# Shaping a minibinder for a bacterial LemA family protein

The site on this bacterial LemA family protein poses a problem of mixed chemistry. Its helices expose leucines and alanines among acids, amides and arginines, beside a proline-rich loop. A binder has to cover the greasy parts while accommodating polar groups that would otherwise be surrounded by water.

Target sequence: MSRQLRRVGALIALTLVAATAPGCSYNRFVAQEEAIRTQWAQVENQLQRRNDLVPNLVETTKGVAQQERDVFGQIAESRARLSGAQTPAQVMQAANAQSAALARLLVIVENYPQLRSSETFNRLMDELAGTENRLAVERMRYNERVQEYNTLRRQFPSNITAGIFGFREYPVFNAPPEAERVPRVDFSRPSS

Starting binder: DKEKIKNALFVLKERINEFKKAKKQYKKAKKEGDKEATEFTKEWLEELKFQIRVTILYLKILLQ

Backbone model:
């Protein structure tokens, strides 16, 4: 008699746990998506700060290196693309293009050491270095939030919740997700 | 600015360490023939080169 009551109680408890488990994972996904959105906004803030430095940096460099028209044109294009970007993927691509253009500018700057005597240029480089340092931190935090979310998506039983409610994977900034680089290409990728 | 120099040296060391890790990831992706991972890692290496160059130039400014 008491053993049957314990078995019935255990079955009821198991049923209640099974009925509530998807709800716990759903709330975790929603919270983690909000954390991703919040952290992405911080990345965008630093990218905007960098974008705002660009016209002054170009103007200061043009004063001594005006013949480098191709680099200045590339930088202007990168600024316009970042301003016009509407999705996180477009922002990431525009930001990478701007970094490449700025890298070419800094190579040119090495040929003009008199620029380091300019207080205006030195202040712009101080601001650029600070902005790049904060962008690195905010990008790392964004990628950590994305990794936590993508890990939850892949774990049993949360992966069932993700499939049912459509919680899709997010990309990391400036690097592929570790899972996408290794297992998807080598073994499980369907061939047509 | 002694504090700024110390911070810039720390940042430079961190970016160089990240570059070494990314270079290993790039070689692995290229060996495995993963074209998407190879392209992403190549872009990351270029971004790290940029950050290292900014930091080195900033250090030159601070030390002059």

The binder was a 64-residue, two-helix miniprotein, and every substitution below was made in it. Residues numbered above 64 belong to the target. All structures and binding effects here came from computation, not measurement.

## F50G

With F50G in the sequence, predicted affinity was far lower. F50, on the binder's second helix, had rested against the target's S99, L102, A103, L106 and E132. Glycine has no side chain to cover that patch and tends to destabilize helices, which may be why no reliable binding arrangement emerged.

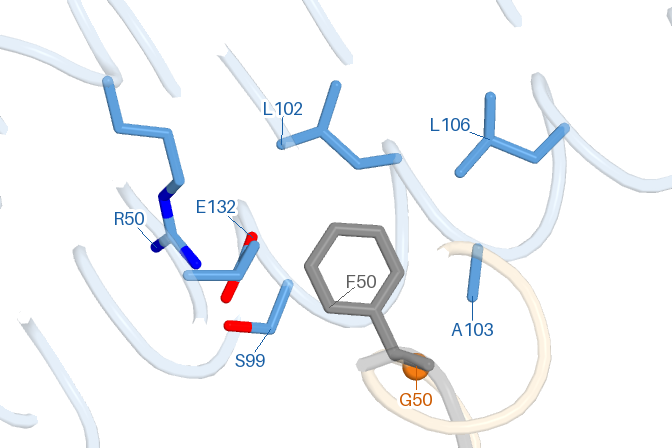
F50G near target S99, L102, A103, L106 and E132, with the old side chain in gray, the new residue in orange and target residues in blue. The close-ups each come from a single predicted structure, whose polar contacts are dashed; some don't hold up in repeat predictions, and the text doesn't count them.

## A37V + Q51L + Y58L

After these substitutions, the binder was expected to bind far more loosely. On the second helix, A37 had made no consistent contact and Q51 had only grazed E132 and R139. Y58 had touched A129 and hydrogen-bonded to D126, a bond leucine cannot make. The complex could not be modelled with confidence, and no single substitution could be blamed.

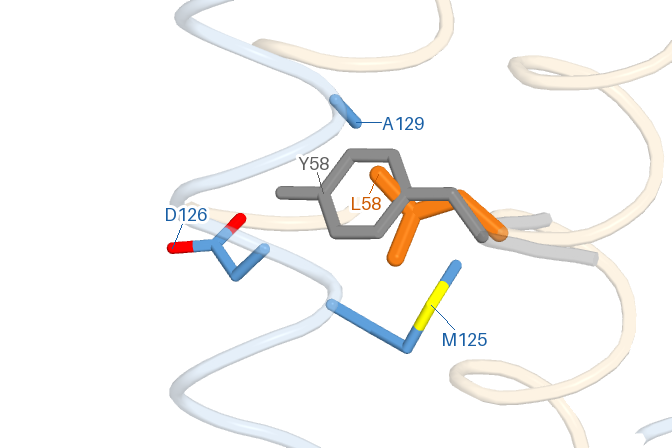
Y58L near target M125, D126 and A129.

## F40I + E47F + K60R

Built from the starting design, this candidate was the weaker binder in the prediction. I40 kept little of F40's contact with P176. F47 gave up the hydrogen bond to S99 and leaned on A136 and R139, while R60 put its positive charge near that of R116. The binder shifted, and a new hydrogen bond from its Q51 to E132 apparently did not compensate.

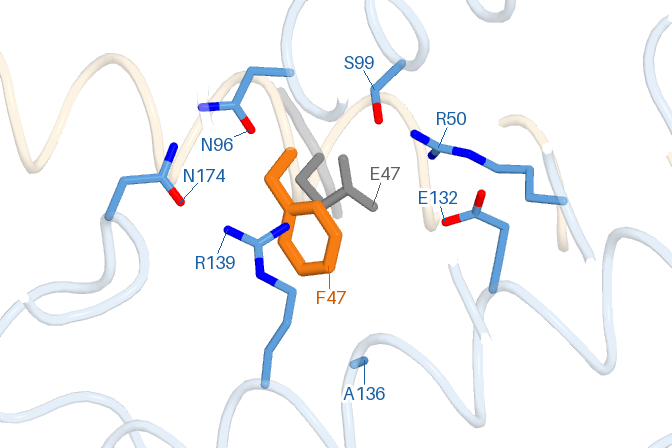
E47F near target S99, E132, A136 and R139.

## E36L + I61L + Q64E

Computed affinity fell sharply with this trio. E36 had no lasting target contact, but I61, near the end of the second helix, had nestled among R116, F121, N122 and M125. The terminal Q64 had hydrogen-bonded to the backbone of R116. Disturbing that end may have been costly, though the candidate's position was too uncertain to tell.

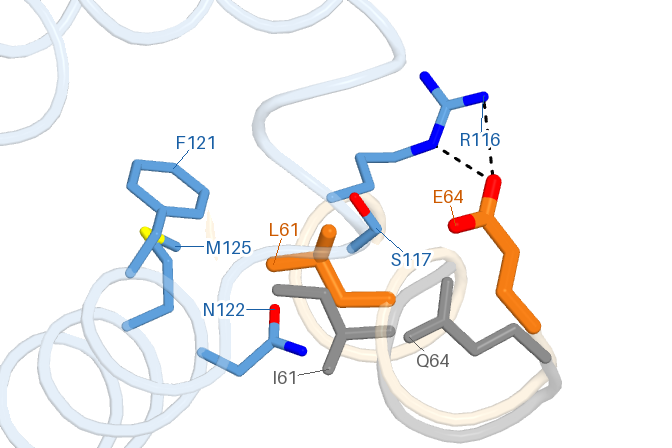
I61L and Q64E near target R116, F121, N122 and M125.

## E43G

After E43G, the binder was predicted to bind more loosely. E43 had only brushed N96, and glycine brushed N96 and N174, so the contacts explained little. A less stable second helix was one possible cause.

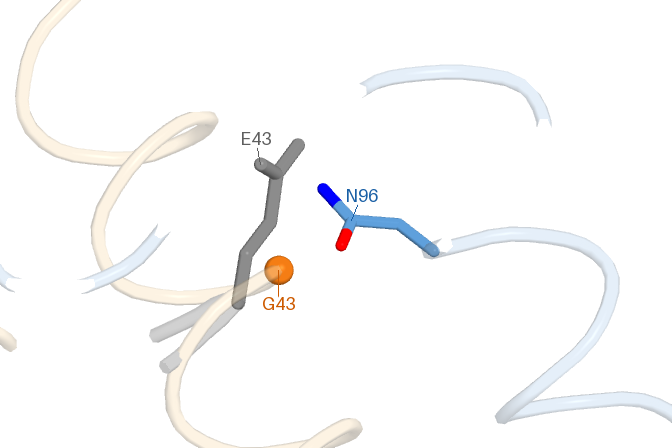
E43G near target N96.

## Y58Q

The Y58Q candidate was predicted to bind about as well as the starting design, which remained the best design so far. Glutamine kept the hydrogen bond to D126 and the contact with A129, although the binder's I61 lost touch with F121. The ring at position 58 therefore seemed dispensable when another side chain could reach the aspartate.

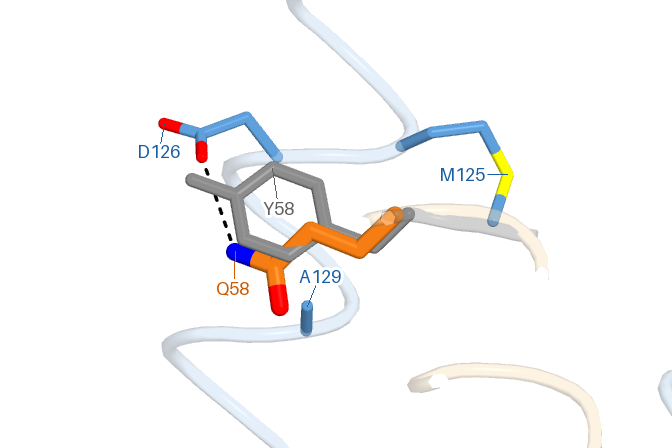
Y58Q near target M125, D126 and A129.

## E43G + F50D + I61F

With these in place, modelled affinity was far lower. G43 repeated an unfavorable change, D50 brought a negative charge to a largely nonpolar patch beside E132, and F61 put a bulkier group where isoleucine had fitted. Any could have contributed, and no dependable structure of the complex emerged.

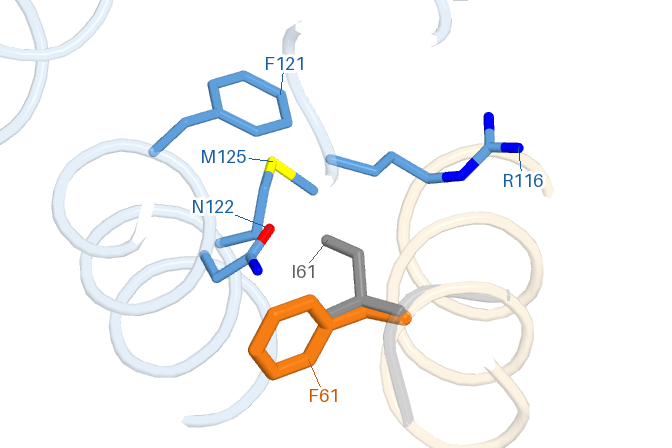
I61F, laid onto the earlier design's pose, near target R116, F121, N122 and M125.

## E47Q

After E47Q, the binder was predicted to bind more tightly, and it became the best design so far. E47, midway along the second helix, had hydrogen-bonded to S99 but sat near the equally negative E132. Glutamine kept the bond, shed the charge and added contact with N174, while the binder's F40 gained contact with V172. Relieving repulsion while preserving the bond was the probable benefit.

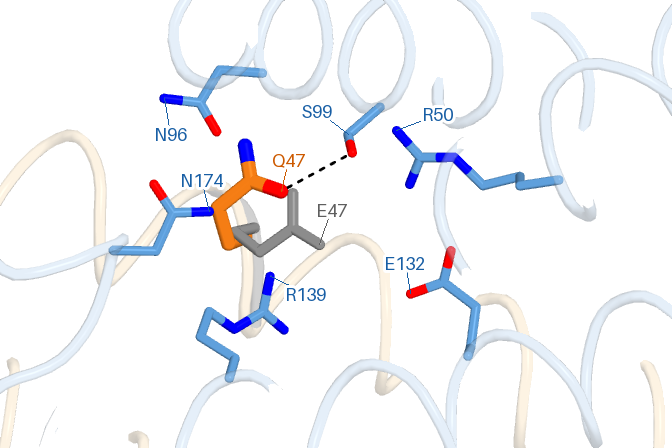
E47Q near target S99, E132 and N174.

## R15F

Built on the E47Q design, R15F was the weaker binder by prediction. R15, on the first helix, had scarcely reached A136, whereas phenylalanine settled against A136 and F187. The binder shifted, however, and its F40 traded V172 for P177. The added nonpolar contact may have come at the expense of the overall fit.

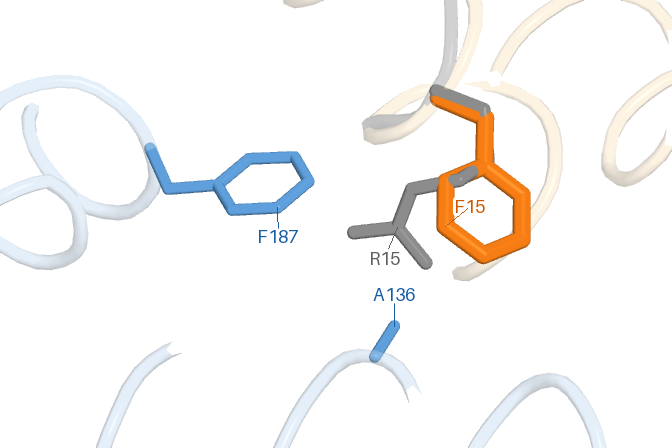
R15F near target A136 and F187.

## R15F + K28Q + W44M

Predicted affinity dropped with this combination. F15 again met A136, and position 28 made no steady contact before or after. W44 had lain along the target loop at N174, A175 and P176, which methionine only skimmed, and the binder's F40 lost P176 too. New contacts from binder Q25 to P177 and Q51 to E132 seemingly fell short of making up the difference.

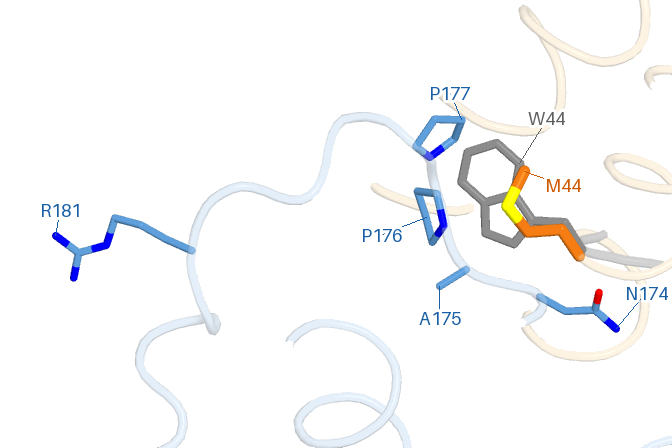
W44M near target N174, A175 and P176.

## E43G

Tried on the E47Q background, E43G was again expected to loosen binding. Here E43 had a hydrogen bond to N96, which glycine gave up, keeping only a faint contact with N174. The binder shifted, its Q47 lost the bond to S99, and its R15 gained one to N133. Helix destabilization would fit both backgrounds, with the lost bonds perhaps adding to it here.

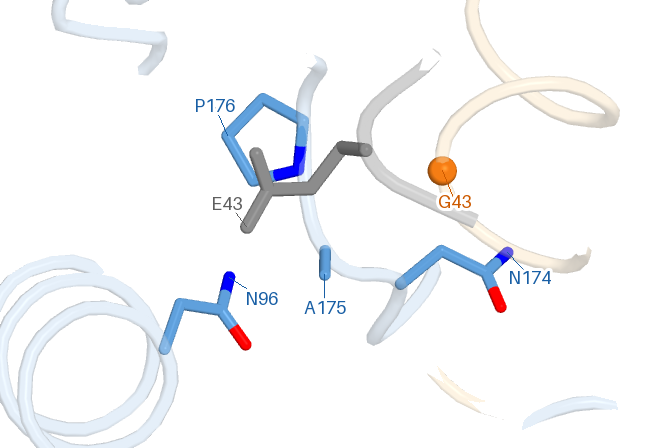
E43G near target N96 and N174.

## F40A + W44V + F50Y

This candidate was computed to be a stronger binder than its E47Q parent, and all three substitutions were carried forward. F40 had spread across V172, N174, A175, P176 and F187, whereas alanine touched only P177. V44 kept tryptophan's contacts with N174 and A175 but not P176.

Y50 retained the ring's contacts with S99, L102, A103 and E132 and added a hydrogen bond to E132. The binder's Y58 also gained M125. Smaller groups by the loop may have let the helix settle, and the hydroxyl suited the nearby acid, but their contributions could not be separated.

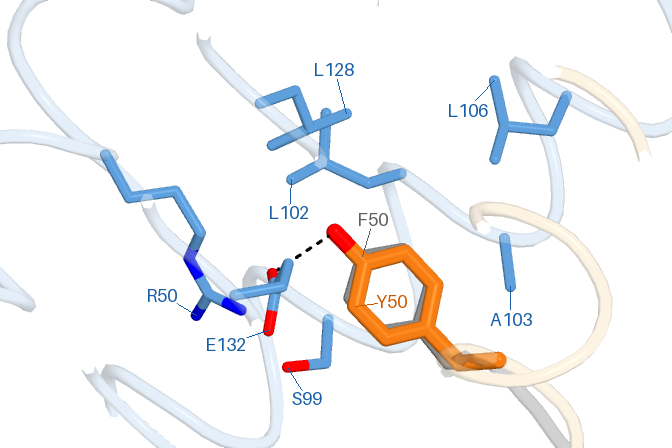
F50Y near target S99, L102, A103 and E132.

## E43Q + Y58N + I61E

Once these were in the sequence, expected affinity was far lower, and the binder could not be placed reliably. Q43 removed the charge from N96's partner. Asparagine at 58 was shorter than tyrosine or glutamine and may not have reached D126. E61 put a charge where isoleucine had met F121 and M125, another plausible cost.

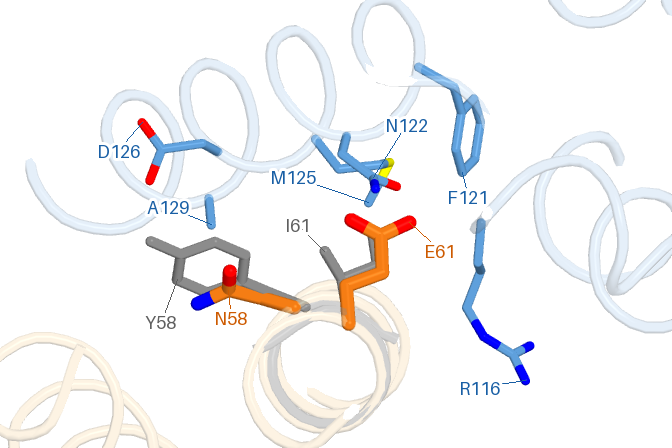
I61E and Y58N, laid onto the earlier design's pose, near target F121, M125, D126 and A129.

## Y50L

After Y50L, the binder was expected to bind more loosely. Leucine still covered S99, L102 and A103 but lost both the contact and the hydrogen bond with E132. The binder's Q47 picked up R139, while contacts from E43 to N96, Y58 to M125 and I61 to F121 disappeared. Nonpolar bulk alone apparently could not match tyrosine's ring and hydroxyl.

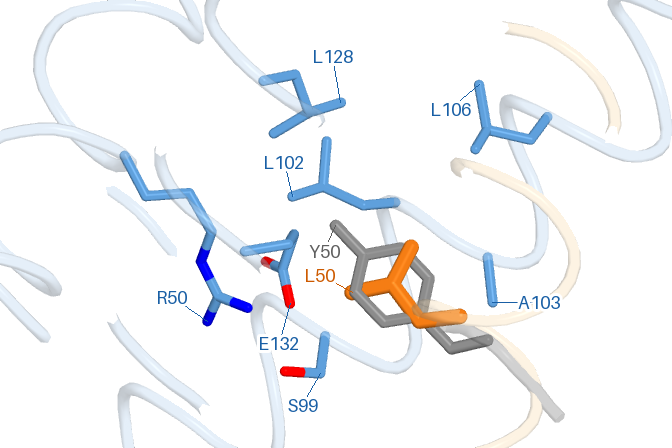
Y50L near target S99, L102, A103 and E132.

## A37L + Q47L + I61M

Against the best design so far, this candidate was the weaker binder in the model. L37 made fuller contact with P177, but L47 lost the hydrogen bond to S99 while still touching N174. M61 kept only N122 among isoleucine's partners. The binder's E43 also let go of N96, and its L57 exchanged M125 for L106 and E110. Losses along the helix probably outweighed the gains.

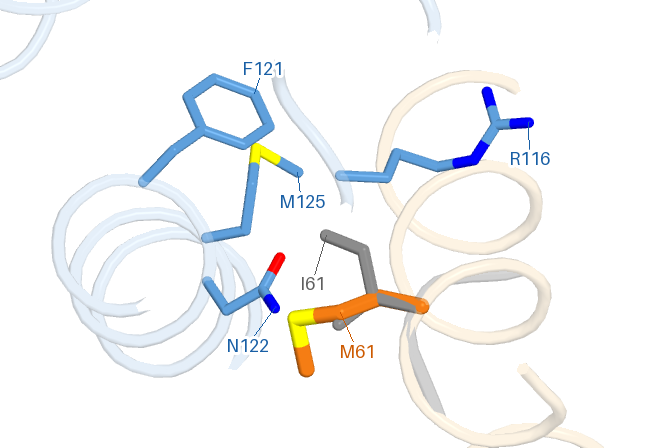
I61M near target R116, F121, N122 and M125.

## V11I + A40H + Y50F

Predicted affinity was lower with these substitutions. On the first helix, I11 touched N133 as valine had. H40 kept P177 and added a hydrogen bond to the A175 backbone. F50 kept the ring contacts but lost the bond to E132, and the binder's Y58 lost M125. This was consistent with a useful hydroxyl at 50, without isolating it.

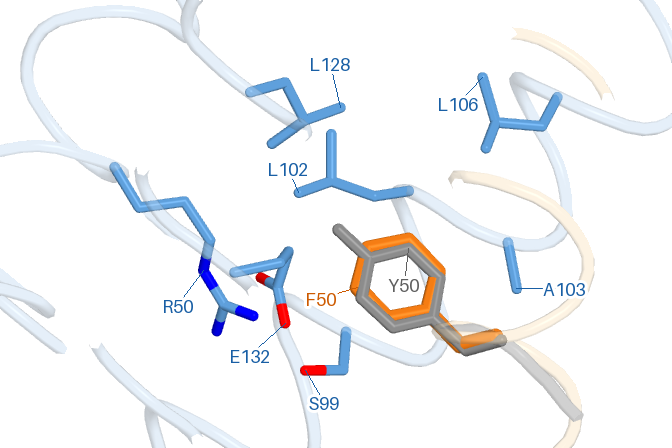
Y50F near target S99, L102, A103 and E132.

## R15F + V54I + Y58M

After these changes, the binder was expected to bind far more loosely, and no trustworthy arrangement was found. F15 had already been unfavorable alone. V54 had sat among L106, L128 and A129, where isoleucine's extra carbon may have crowded the fit, and methionine could not replace Y58's hydrogen bond to D126.

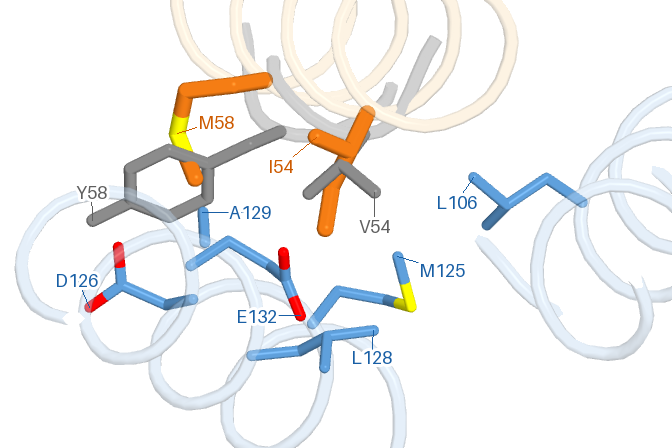
V54I and Y58M near target L106, M125, D126, L128 and A129.

## The resulting design

The best design overall carried F40A + W44V + E47Q + F50Y. It was predicted to bind far better than the start, with a confidently modelled interface.

Final binder: DKEKIKNALFVLKERINEFKKAKKQYKKAKKEGDKEATEATKEVLEQLKYQIRVTILYLKILLQ

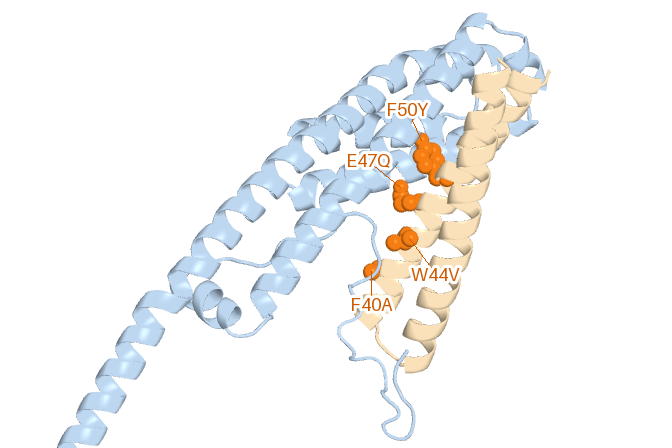
The whole final complex, with the target in pale blue, the binder in pale orange and side chains that differ from the start as orange spheres.

## What this target wants from a binder

The predictions favored an interface carried by the second helix. At binder position 50, they favored an aromatic ring over L102 and A103, preferably tyrosine bonding to E132. Position 47 suited a neutral hydrogen-bonding partner for S99, and 58 a side chain able to bond to D126, either tyrosine or glutamine. E43 was worth keeping beside N96.

V54 and I61 supplied nonpolar contact, though their replacements were tried only in combinations. Small residues at 40 and 44 suited the target loop when introduced together with Y50. Salt bridges from binder K4 to D126, E32 to R181 and R53 to E110 were present but untested.

The predictions argued against glycine at 43 or 50, an acid at 47 near E132, and phenylalanine at 15. Every candidate that put a nonpolar side chain at 47 or 58 also fared worse, although each carried other substitutions too.